The site on the Cupin 2 conserved barrel domain-containing protein of Streptomyces mangrovisoli posed a problem of mixed chemistry. Nonpolar side chains lay among charged and polar groups across strands, loops and helices, and a binder had to cover the former without stranding the latter away from water. The starting design was a helical minibinder of 64 residues. All structures and changes in binding described here were computed, not measured.

Target sequence: MPKVSKLTASRVQQFGPVTDRREDMDGYTVEFVSFAADADLDGPLQALPGGQCPCPHWGYVFAGHVRFVFDDHEEVYETGDAFYTPPGHRPYVDAGTELLQFSPTEQLAELEQAIAKWMSQQQDG

Starting binder: SSYKELKEAAEDFAKAVKNGSSKEEIKKAKKRFFKLAKKALENGEPSVYYRAFLWYYYVLKKLN

Computed backbone of the complex, before any changes:
Amino acid sequence: MPKVSKLTASRVQQFGPVTDRREDMDGYTVEFVSFAADADLDGPLQALPGGQCPCPHWGYVFAGHVRFVFDDHEEVYETGDAFYTPPGHRPYVDAGTELLQFSPTEQLAELEQAIAKWMSQQQDG
Amino acid sequence: SSYKELKEAAEDFAKAVKNGSSKEEIKKAKKRFFKLAKKALENGEPSVYYRAFLWYYYVLKKLN
Repeated sequence: MPKVSKLTASRVQQFGPVTDRREDMDGYTVEFVSFAADADLDGPLQALPGGQCPCPHWGYVFAGHVRFVFDDHEEVYETGDAFYTPPGHRPYVDAGTELLQFSPTEQLAELEQAIAKWMSQQQDG
Repeated sequence: SSYKELKEAAEDFAKAVKNGSSKEEIKKAKKRFFKLAKKALENGEPSVYYRAFLWYYYVLKKLN
């Protein structure tokens, strides 16, 4: 696959206010993500040491704002910014945000699997 | 498809909670969602469905 667009992504998932369109390309997962509401991962990141995402992201903000919080600082990216977000962050995304992000496929899959396993165990507790 | 069933179950749960359905209806919807999500994990599909879990979390967060 030499390229992907929102219309050509092989996986499309939409749950509530978030739409994720993704494609795997040469060891990286490319995601176009639309947020119709504010979003964060504070609860699900409890599945991970320190409550932080270990997966790095390279991205671009088509519209809106995303804030990445680290132990000792934070970074805000907005419309027109290209960015790199190293491991150890917590994301906060404003409603109306449209972004593109690249993540190493293996690290992203491990993150998603850990969150899904942890969440599946929260059924009764 | 697995995605479609899981999406429907997540939406049904969110609607039941938002609309103040009976405790019995909310519990039934929650049980169906977790059954489908656990089946996806057992079949090796957790990375595909983790966004369903994020949506479920957001529904609970808005409750409390």

Each mutant was built on the template, the best design up to that point. Residues belong to the binder unless assigned to the target.

The p.Lys7Arg + p.Phe34Tyr mutant was predicted to bind far less tightly than the starting template. Lys7, in helix 1, had hydrogen-bonded to target Gln14 and lain against target Phe15, while Phe34, in helix 2, had met target Ser120 and Gln123. Both replacements were conservative, yet the mutant could not be placed reliably, and neither could be blamed alone.

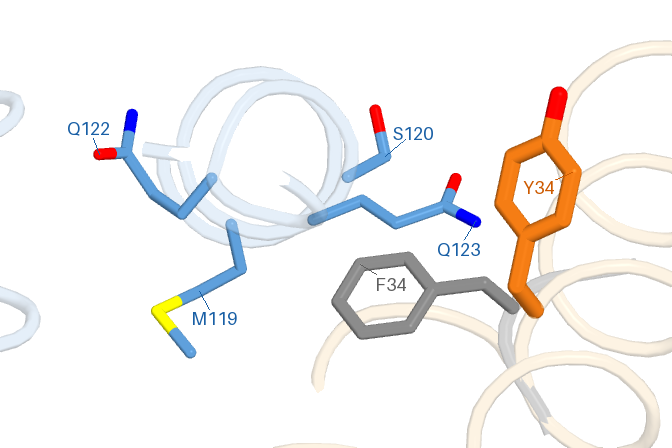
The p.Phe34Tyr replacement, overlaid on the template's pose, with the old side chain gray, the new one orange, and target Met119, Ser120, Gln122 and Gln123 blue. The close-ups each come from a single predicted structure, whose polar contacts are dashed; the description keeps to bonds found in a majority of the models.

Adding p.Lys31Ser + p.Lys38Phe + p.Tyr57Lys + p.Tyr58Phe was expected to make binding much weaker. Lys31 had only grazed the target, and Lys38 had rested on target Ser120. In helix 3, Tyr57 and Tyr58 had hydrogen-bonded to the backbone of target Gly43 and Asp40, respectively. Losing both phenolic hydroxyls may have mattered, but no dependable structure emerged to show it.

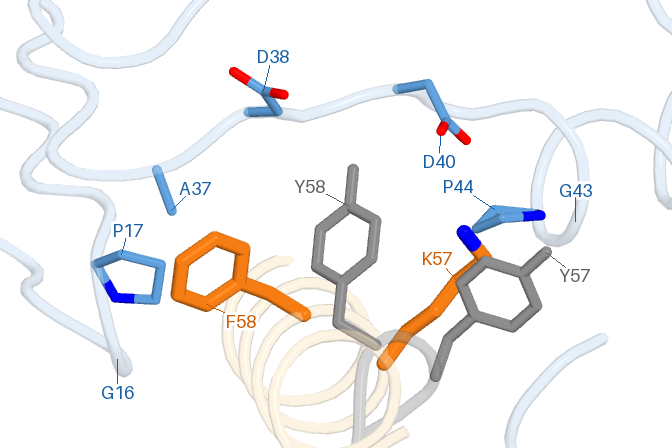
The p.Tyr57Lys + p.Tyr58Phe replacements, overlaid on the template's pose near target Asp40, Gly43 and Pro44.

For p.Tyr57Phe alone, predicted binding worsened sharply. Tyr57 had lain over target Gly43 and Pro44; with phenylalanine, the binder's position became uncertain. Only the hydroxyl had been removed, which suggested that this ring needed a polar tip, whether to meet backbone or water.

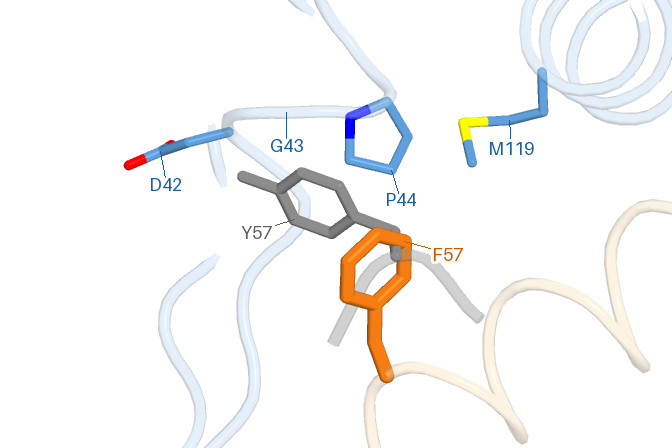
The p.Tyr57Phe replacement, overlaid on the template's pose near target Gly43, Pro44 and Met119.

The p.Lys31Gln + p.Arg51Gly + p.Phe53Trp + p.Tyr58Trp mutant was modelled as binding less tightly than the template. Glycine could not supply the salt bridges from Arg51 to target Asp20 and Glu31, and it tends to destabilize helices. The tryptophans added bulk where Phe53 had met target Ala116, Met119 and Ser120 and where Tyr58 had met target Ala39 and Asp40. Any of these could have contributed, as the new contacts were unresolved.

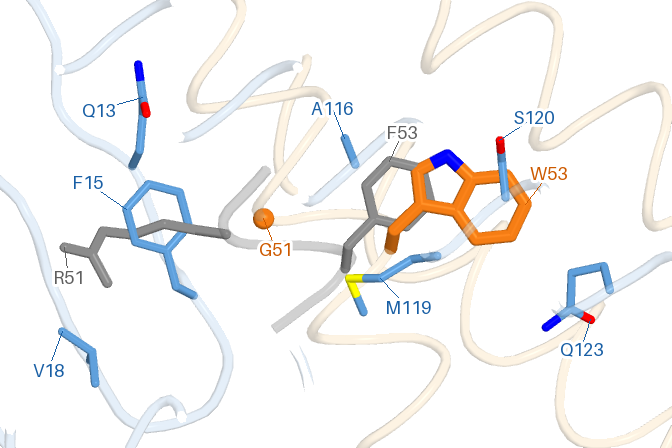
The p.Arg51Gly + p.Phe53Trp replacements with target Phe15, Val18, Ala116 and Met119.

Adding p.Leu41Glu + p.Tyr50Phe + p.Arg51Tyr + p.Trp55Tyr was predicted to tighten binding, and this mutant became the template. Tyr51 exchanged arginine's salt bridges for hydrogen bonds to the same target residues, Asp20 and Glu31, and extended its packing to target Gln13 and Val18. It also removed a positive charge near target Arg22, so a neutral, polar ring plausibly suited this patch of mixed charge.

Phe50 kept target Glu112 and Ile115 and reached target Leu41. The binder's own Glu41 stayed against target Ala116 and Lys117, and Tyr55 covered target Phe15, Gly16 and Pro17 as tryptophan had. The bond from Tyr57 to target Gly43 disappeared, so that particular bond was apparently dispensable. No single replacement could be credited.

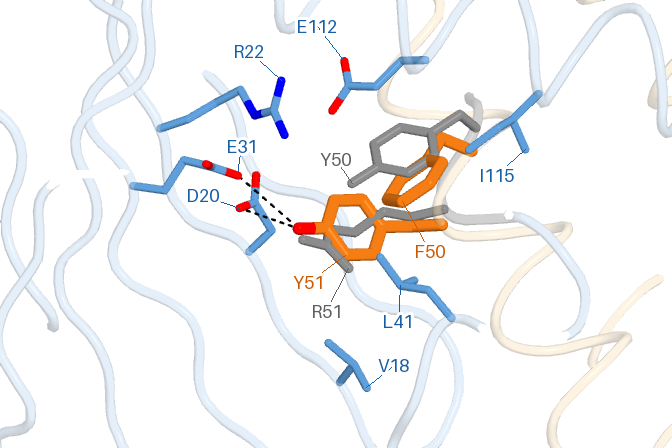
The p.Arg51Tyr + p.Tyr50Phe replacements with target Asp20, Arg22, Glu31, Leu41 and Ile115.

With p.Phe53Tyr, computed binding improved, and the replacement was carried forward. The ring stayed on target Ala116 and Met119 and now also met target Ser120, a polar neighbor that may have suited the hydroxyl. Elsewhere, Leu6 gained target Phe15, while Phe34, Glu41 and Phe50 lost target Met119, Lys117 and Leu41, respectively.

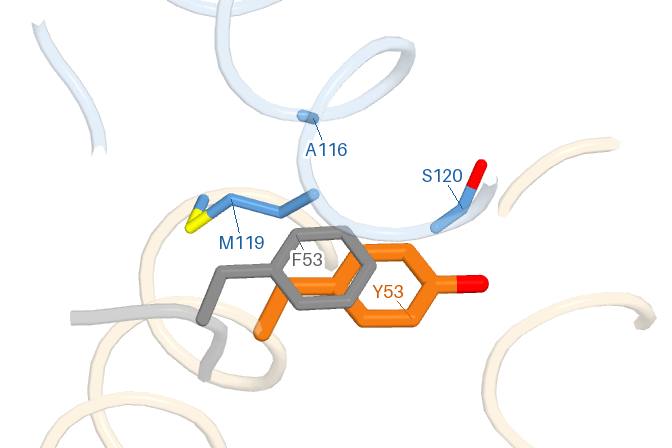
The p.Phe53Tyr replacement with target Ala116, Met119 and Ser120.

The p.Glu11Asp + p.Ala37Met + p.Glu45Asp + p.Ser47Arg mutant was predicted to bind far less tightly than the template. Glu11 and Ala37 had made little or no contact, but Glu45, in a loop, had formed a salt bridge with target Arg11, and Ser47 had touched target Arg22. A shorter acid might have missed its partner, and Arg47 might have been repelled, though the modelled complex was too uncertain to confirm either.

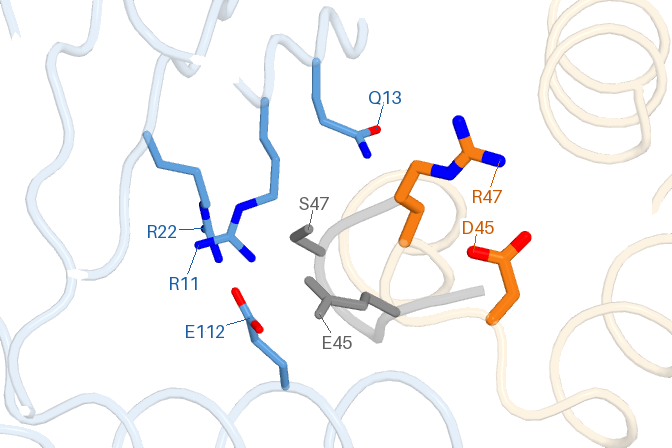
The p.Ser47Arg + p.Glu45Asp replacements with target Arg11, Gln13, Arg22 and Glu112.

Adding p.Pro46Ala was expected to weaken binding. Pro46, at the start of helix 3, had sat against target Glu112 and Gln113, whereas alanine made no lasting contact. The binder shifted, with Phe50 leaving target Glu112 and Tyr53 trading target Ala116 for target Pro44. The rigid proline ring probably helped seat this end of the helix.

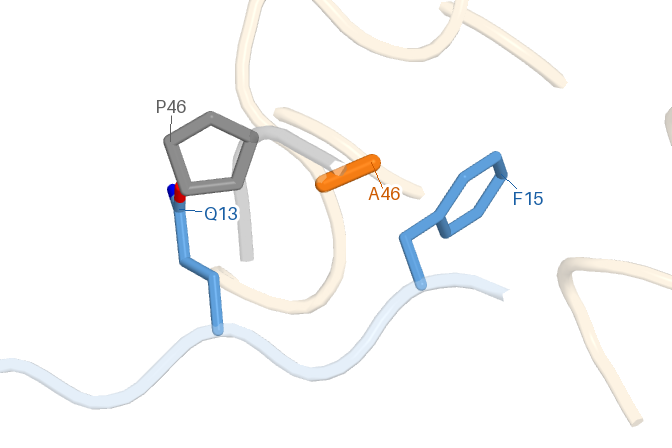
The p.Pro46Ala replacement, with the old binder overlaid on the new pose, near target Gln13 and Phe15.

For p.Phe34Leu + p.Tyr53Phe, predicted binding worsened greatly. Phe34 had touched target Ser120 and Gln123, and Tyr53 had lain along target Ala116, Met119 and Ser120; the mutant found no well-defined placement. Undoing the earlier gain at position 53 was a likely contributor, but this pair alone did not separate the two effects.

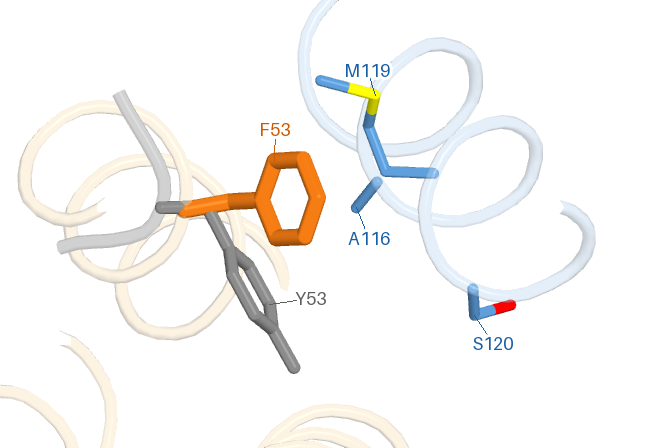
The p.Tyr53Phe replacement with target Ala116, Met119 and Ser120.

The p.Phe34Leu + p.Val48Gln mutant was computed to bind more tightly than the template and took its place. Local contacts did not explain this: Leu34 merely brushed target Ser120, and Gln48 scarcely reached target Gln13, against which valine had packed. The gains appeared elsewhere, as Tyr57 met target Trp118 and Gln122 and Tyr58 added a hydrogen bond to target Asp40. Leu34 was thus acceptable, at least alongside Gln48, which cast more suspicion on Phe53 in the preceding mutant.

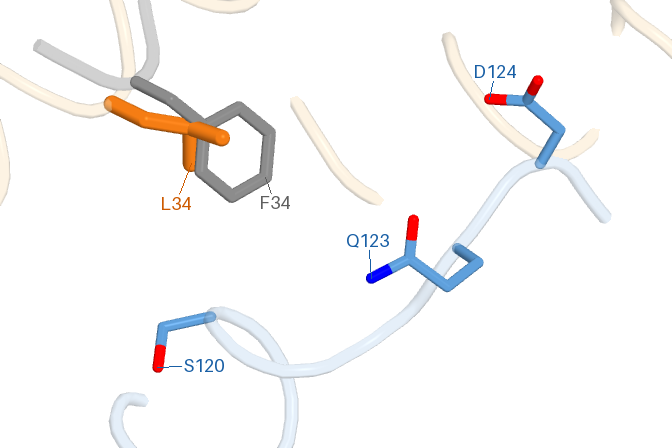
The p.Phe34Leu replacement with target Ser120, Gln123 and Asp124.

Adding p.Tyr55His was predicted to make binding much weaker. Tyrosine had spanned target Phe15, Gly16 and Pro17. Histidine kept target Phe15 and hydrogen-bonded to the backbone of target Gly16, but no longer covered the loop. The binder moved, and Tyr3, Leu6 and Lys7 all came off target Phe15. New backbone hydrogen bonds, here and elsewhere, apparently could not repay the lost packing.

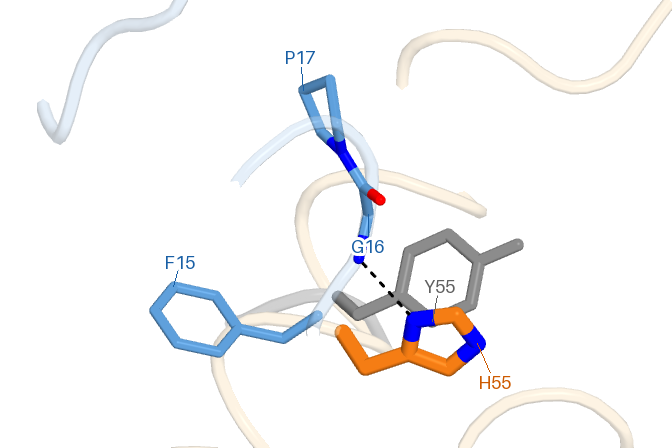
The p.Tyr55His replacement with target Phe15, Gly16 and Pro17.

With p.Phe50Thr + p.Tyr53Arg, modelled binding fell steeply. Between them, the two rings had covered target Glu112, Ile115, Ala116, Met119 and Ser120. No trustworthy arrangement was obtained, but a small polar side chain and a flexible charged one were probably poor covers for the nonpolar middle of that helical face.

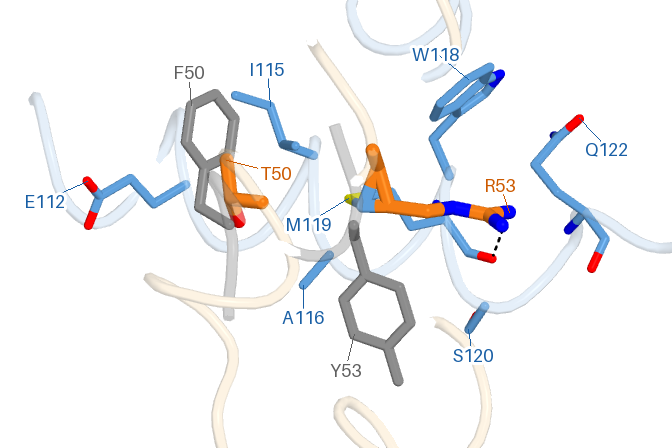
The p.Tyr53Arg + p.Phe50Thr replacements with target Glu112, Ile115, Ala116 and Met119.

The p.Lys61Ile mutant was predicted to bind far less tightly than the template. Lys61 had paired with target Asp40 in the starting design but had no persistent partner in the template, and the mutant's placement was unclear. The contacts left this loss unexplained.

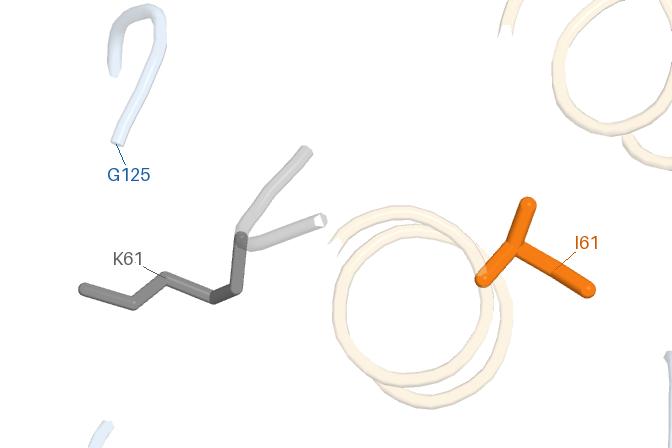
The p.Lys61Ile replacement, overlaid on the template's pose near target Gly125.

Adding p.Leu6Ile + p.Tyr57Arg + p.Tyr58Leu + p.Lys61Ala was expected to weaken binding greatly. Leu6 had touched target Phe15, Tyr57 had bridged from target Gly43 and Pro44 to target Trp118, Met119 and Gln122, and Tyr58 had hydrogen-bonded to target Asp40. Removing both rings was a plausible cause, although no reliable complex resulted and replacing Lys61 had already been costly by itself.

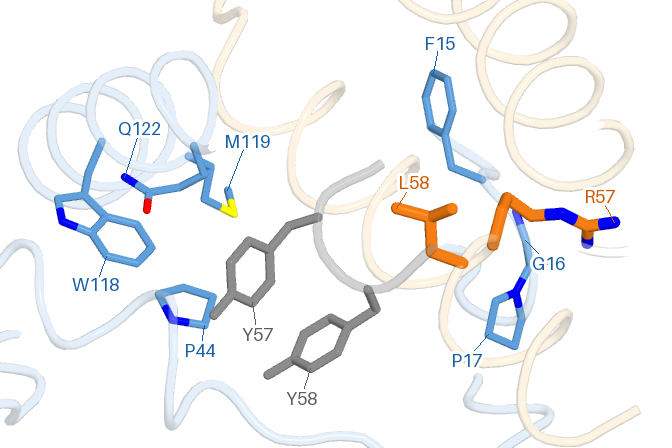
The p.Tyr58Leu + p.Tyr57Arg replacements, overlaid on the template's pose near target Pro17, Pro44, Trp118 and Met119.

For p.Leu6Ile + p.Lys7Gln + p.Tyr55Ser + p.Lys61Trp, computed binding was far worse. Leu6, Lys7 and Tyr55 had all gathered around target Phe15, with Lys7 also bonded to target Gln14. Serine was probably too small to stand in for the ring, but the binding geometry was undetermined and the other replacements could have shared the blame.

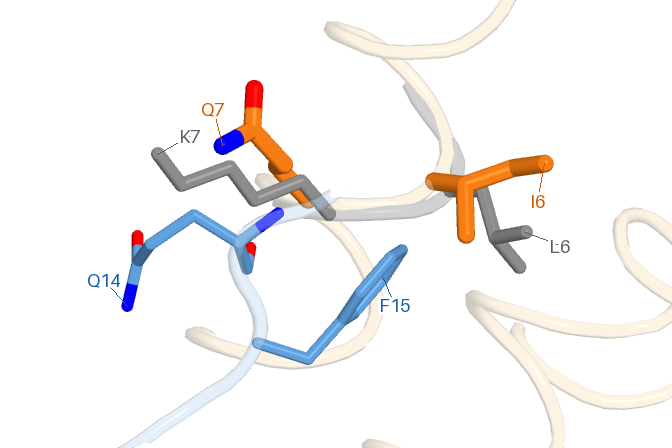
The p.Lys7Gln + p.Leu6Ile replacements, overlaid on the template's pose near target Gln14 and Phe15.

The p.Tyr53Ile mutant was modelled as binding much less tightly than the template. Isoleucine kept target Met119 but exchanged target Ala116 and Ser120 for target Ile115 and Trp118. As the binder shifted, Phe50 and Leu54 lost target Met119 and Ala10 lost target Phe15, though other contacts formed. Nonpolar bulk alone seemed unable to replace a flat ring with a polar tip.

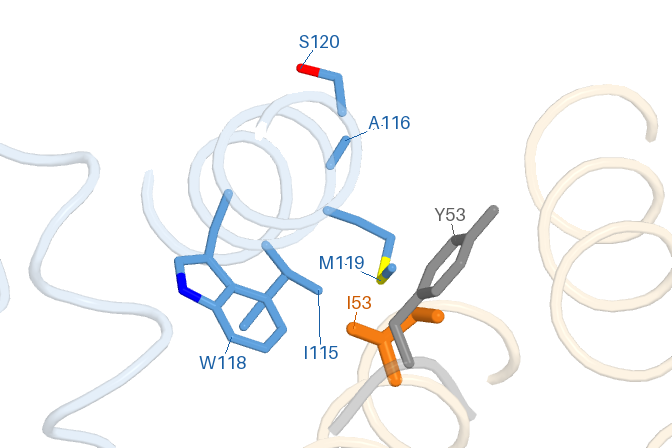
The p.Tyr53Ile replacement with target Ile115, Ala116, Trp118, Met119 and Ser120.

Adding p.Leu36Ala + p.Tyr57Phe was predicted to make binding far weaker. Leu36 had made no regular contact with the target, whereas Tyr57 had sat between the target helices bearing Pro44 and Met119. The mutant had no settled position. Its outcome agreed with the earlier removal of this hydroxyl, although Ala36 might also have affected the binder's fold.

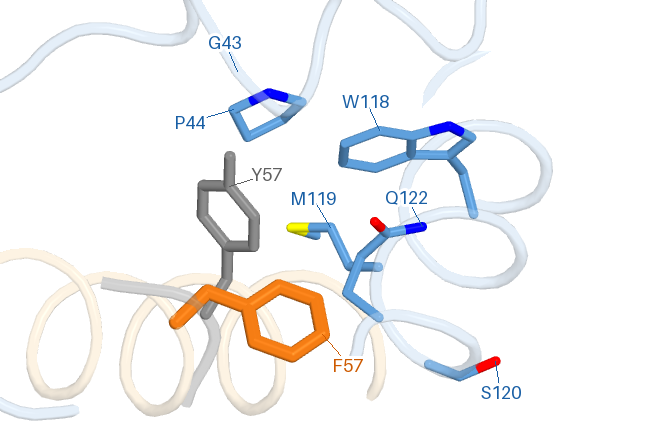
The p.Tyr57Phe replacement, overlaid on the template's pose near target Gly43, Pro44, Trp118 and Gln122.

With p.Tyr53Met + p.Leu54Phe + p.Tyr55Ala + p.Tyr57Phe, predicted binding worsened severely. Leu54 had fitted against target Leu41 and Met119, where phenylalanine may have been too bulky. The other replacements removed tyrosines facing target Ala116, Phe15 and Pro44, each at a position already found sensitive. The new contacts could not be assigned with confidence.

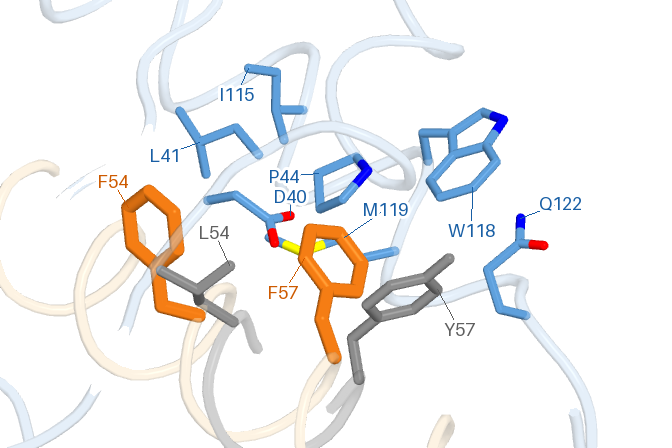
The p.Tyr57Phe + p.Leu54Phe replacements, overlaid on the template's pose near target Leu41, Pro44, Trp118 and Met119.

The best design overall was p.Phe34Leu + p.Leu41Glu + p.Val48Gln + p.Tyr50Phe + p.Arg51Tyr + p.Phe53Tyr + p.Trp55Tyr. It was predicted to bind far better than the starting design, through a confidently modelled interface.

Final binder: SSYKELKEAAEDFAKAVKNGSSKEEIKKAKKRFLKLAKKAEENGEPSQYFYAYLYYYYVLKKLN

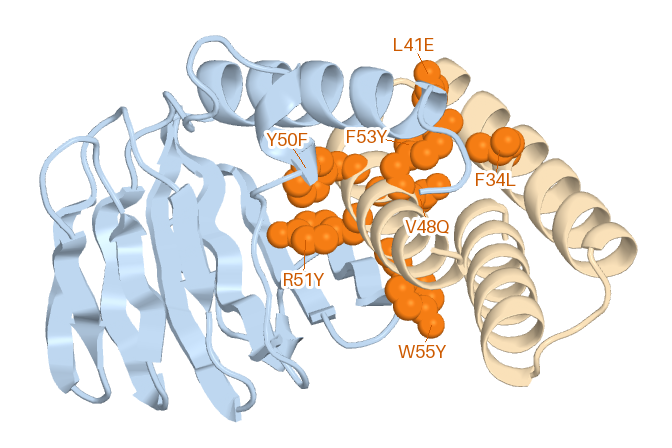
The whole final complex, with the target pale blue, the binder pale orange, and side chains that differ from the start as orange spheres.

The predictions favored an interface carried by an aromatic-rich helix 3. Against the target helix running through Glu112 to Ser120, they favored proline at 46, nonpolar side chains such as Phe50 and Leu54, and tyrosine at 53 and 57, where single replacements showed a preference over phenylalanine. Target Phe15 and the following loop were best covered by a broad ring such as Tyr55, supported by Tyr3, Leu6, Lys7 and Ala10 from helix 1. Neutral hydrogen-bonding rings, Tyr51 and Tyr58, faced target Asp20 and Asp40, and Glu45 paired with target Arg11, although the evidence for these, as for Phe50 and Leu54, came only from combined replacements.

The predictions disfavored removing the hydroxyls at 53 and 57, exchanging the rings of helix 3 for small, aliphatic or charged side chains, and probably placing positive charge near target Arg22. They also favored keeping Lys61, whose lack of a steady contact did not make it safe to replace.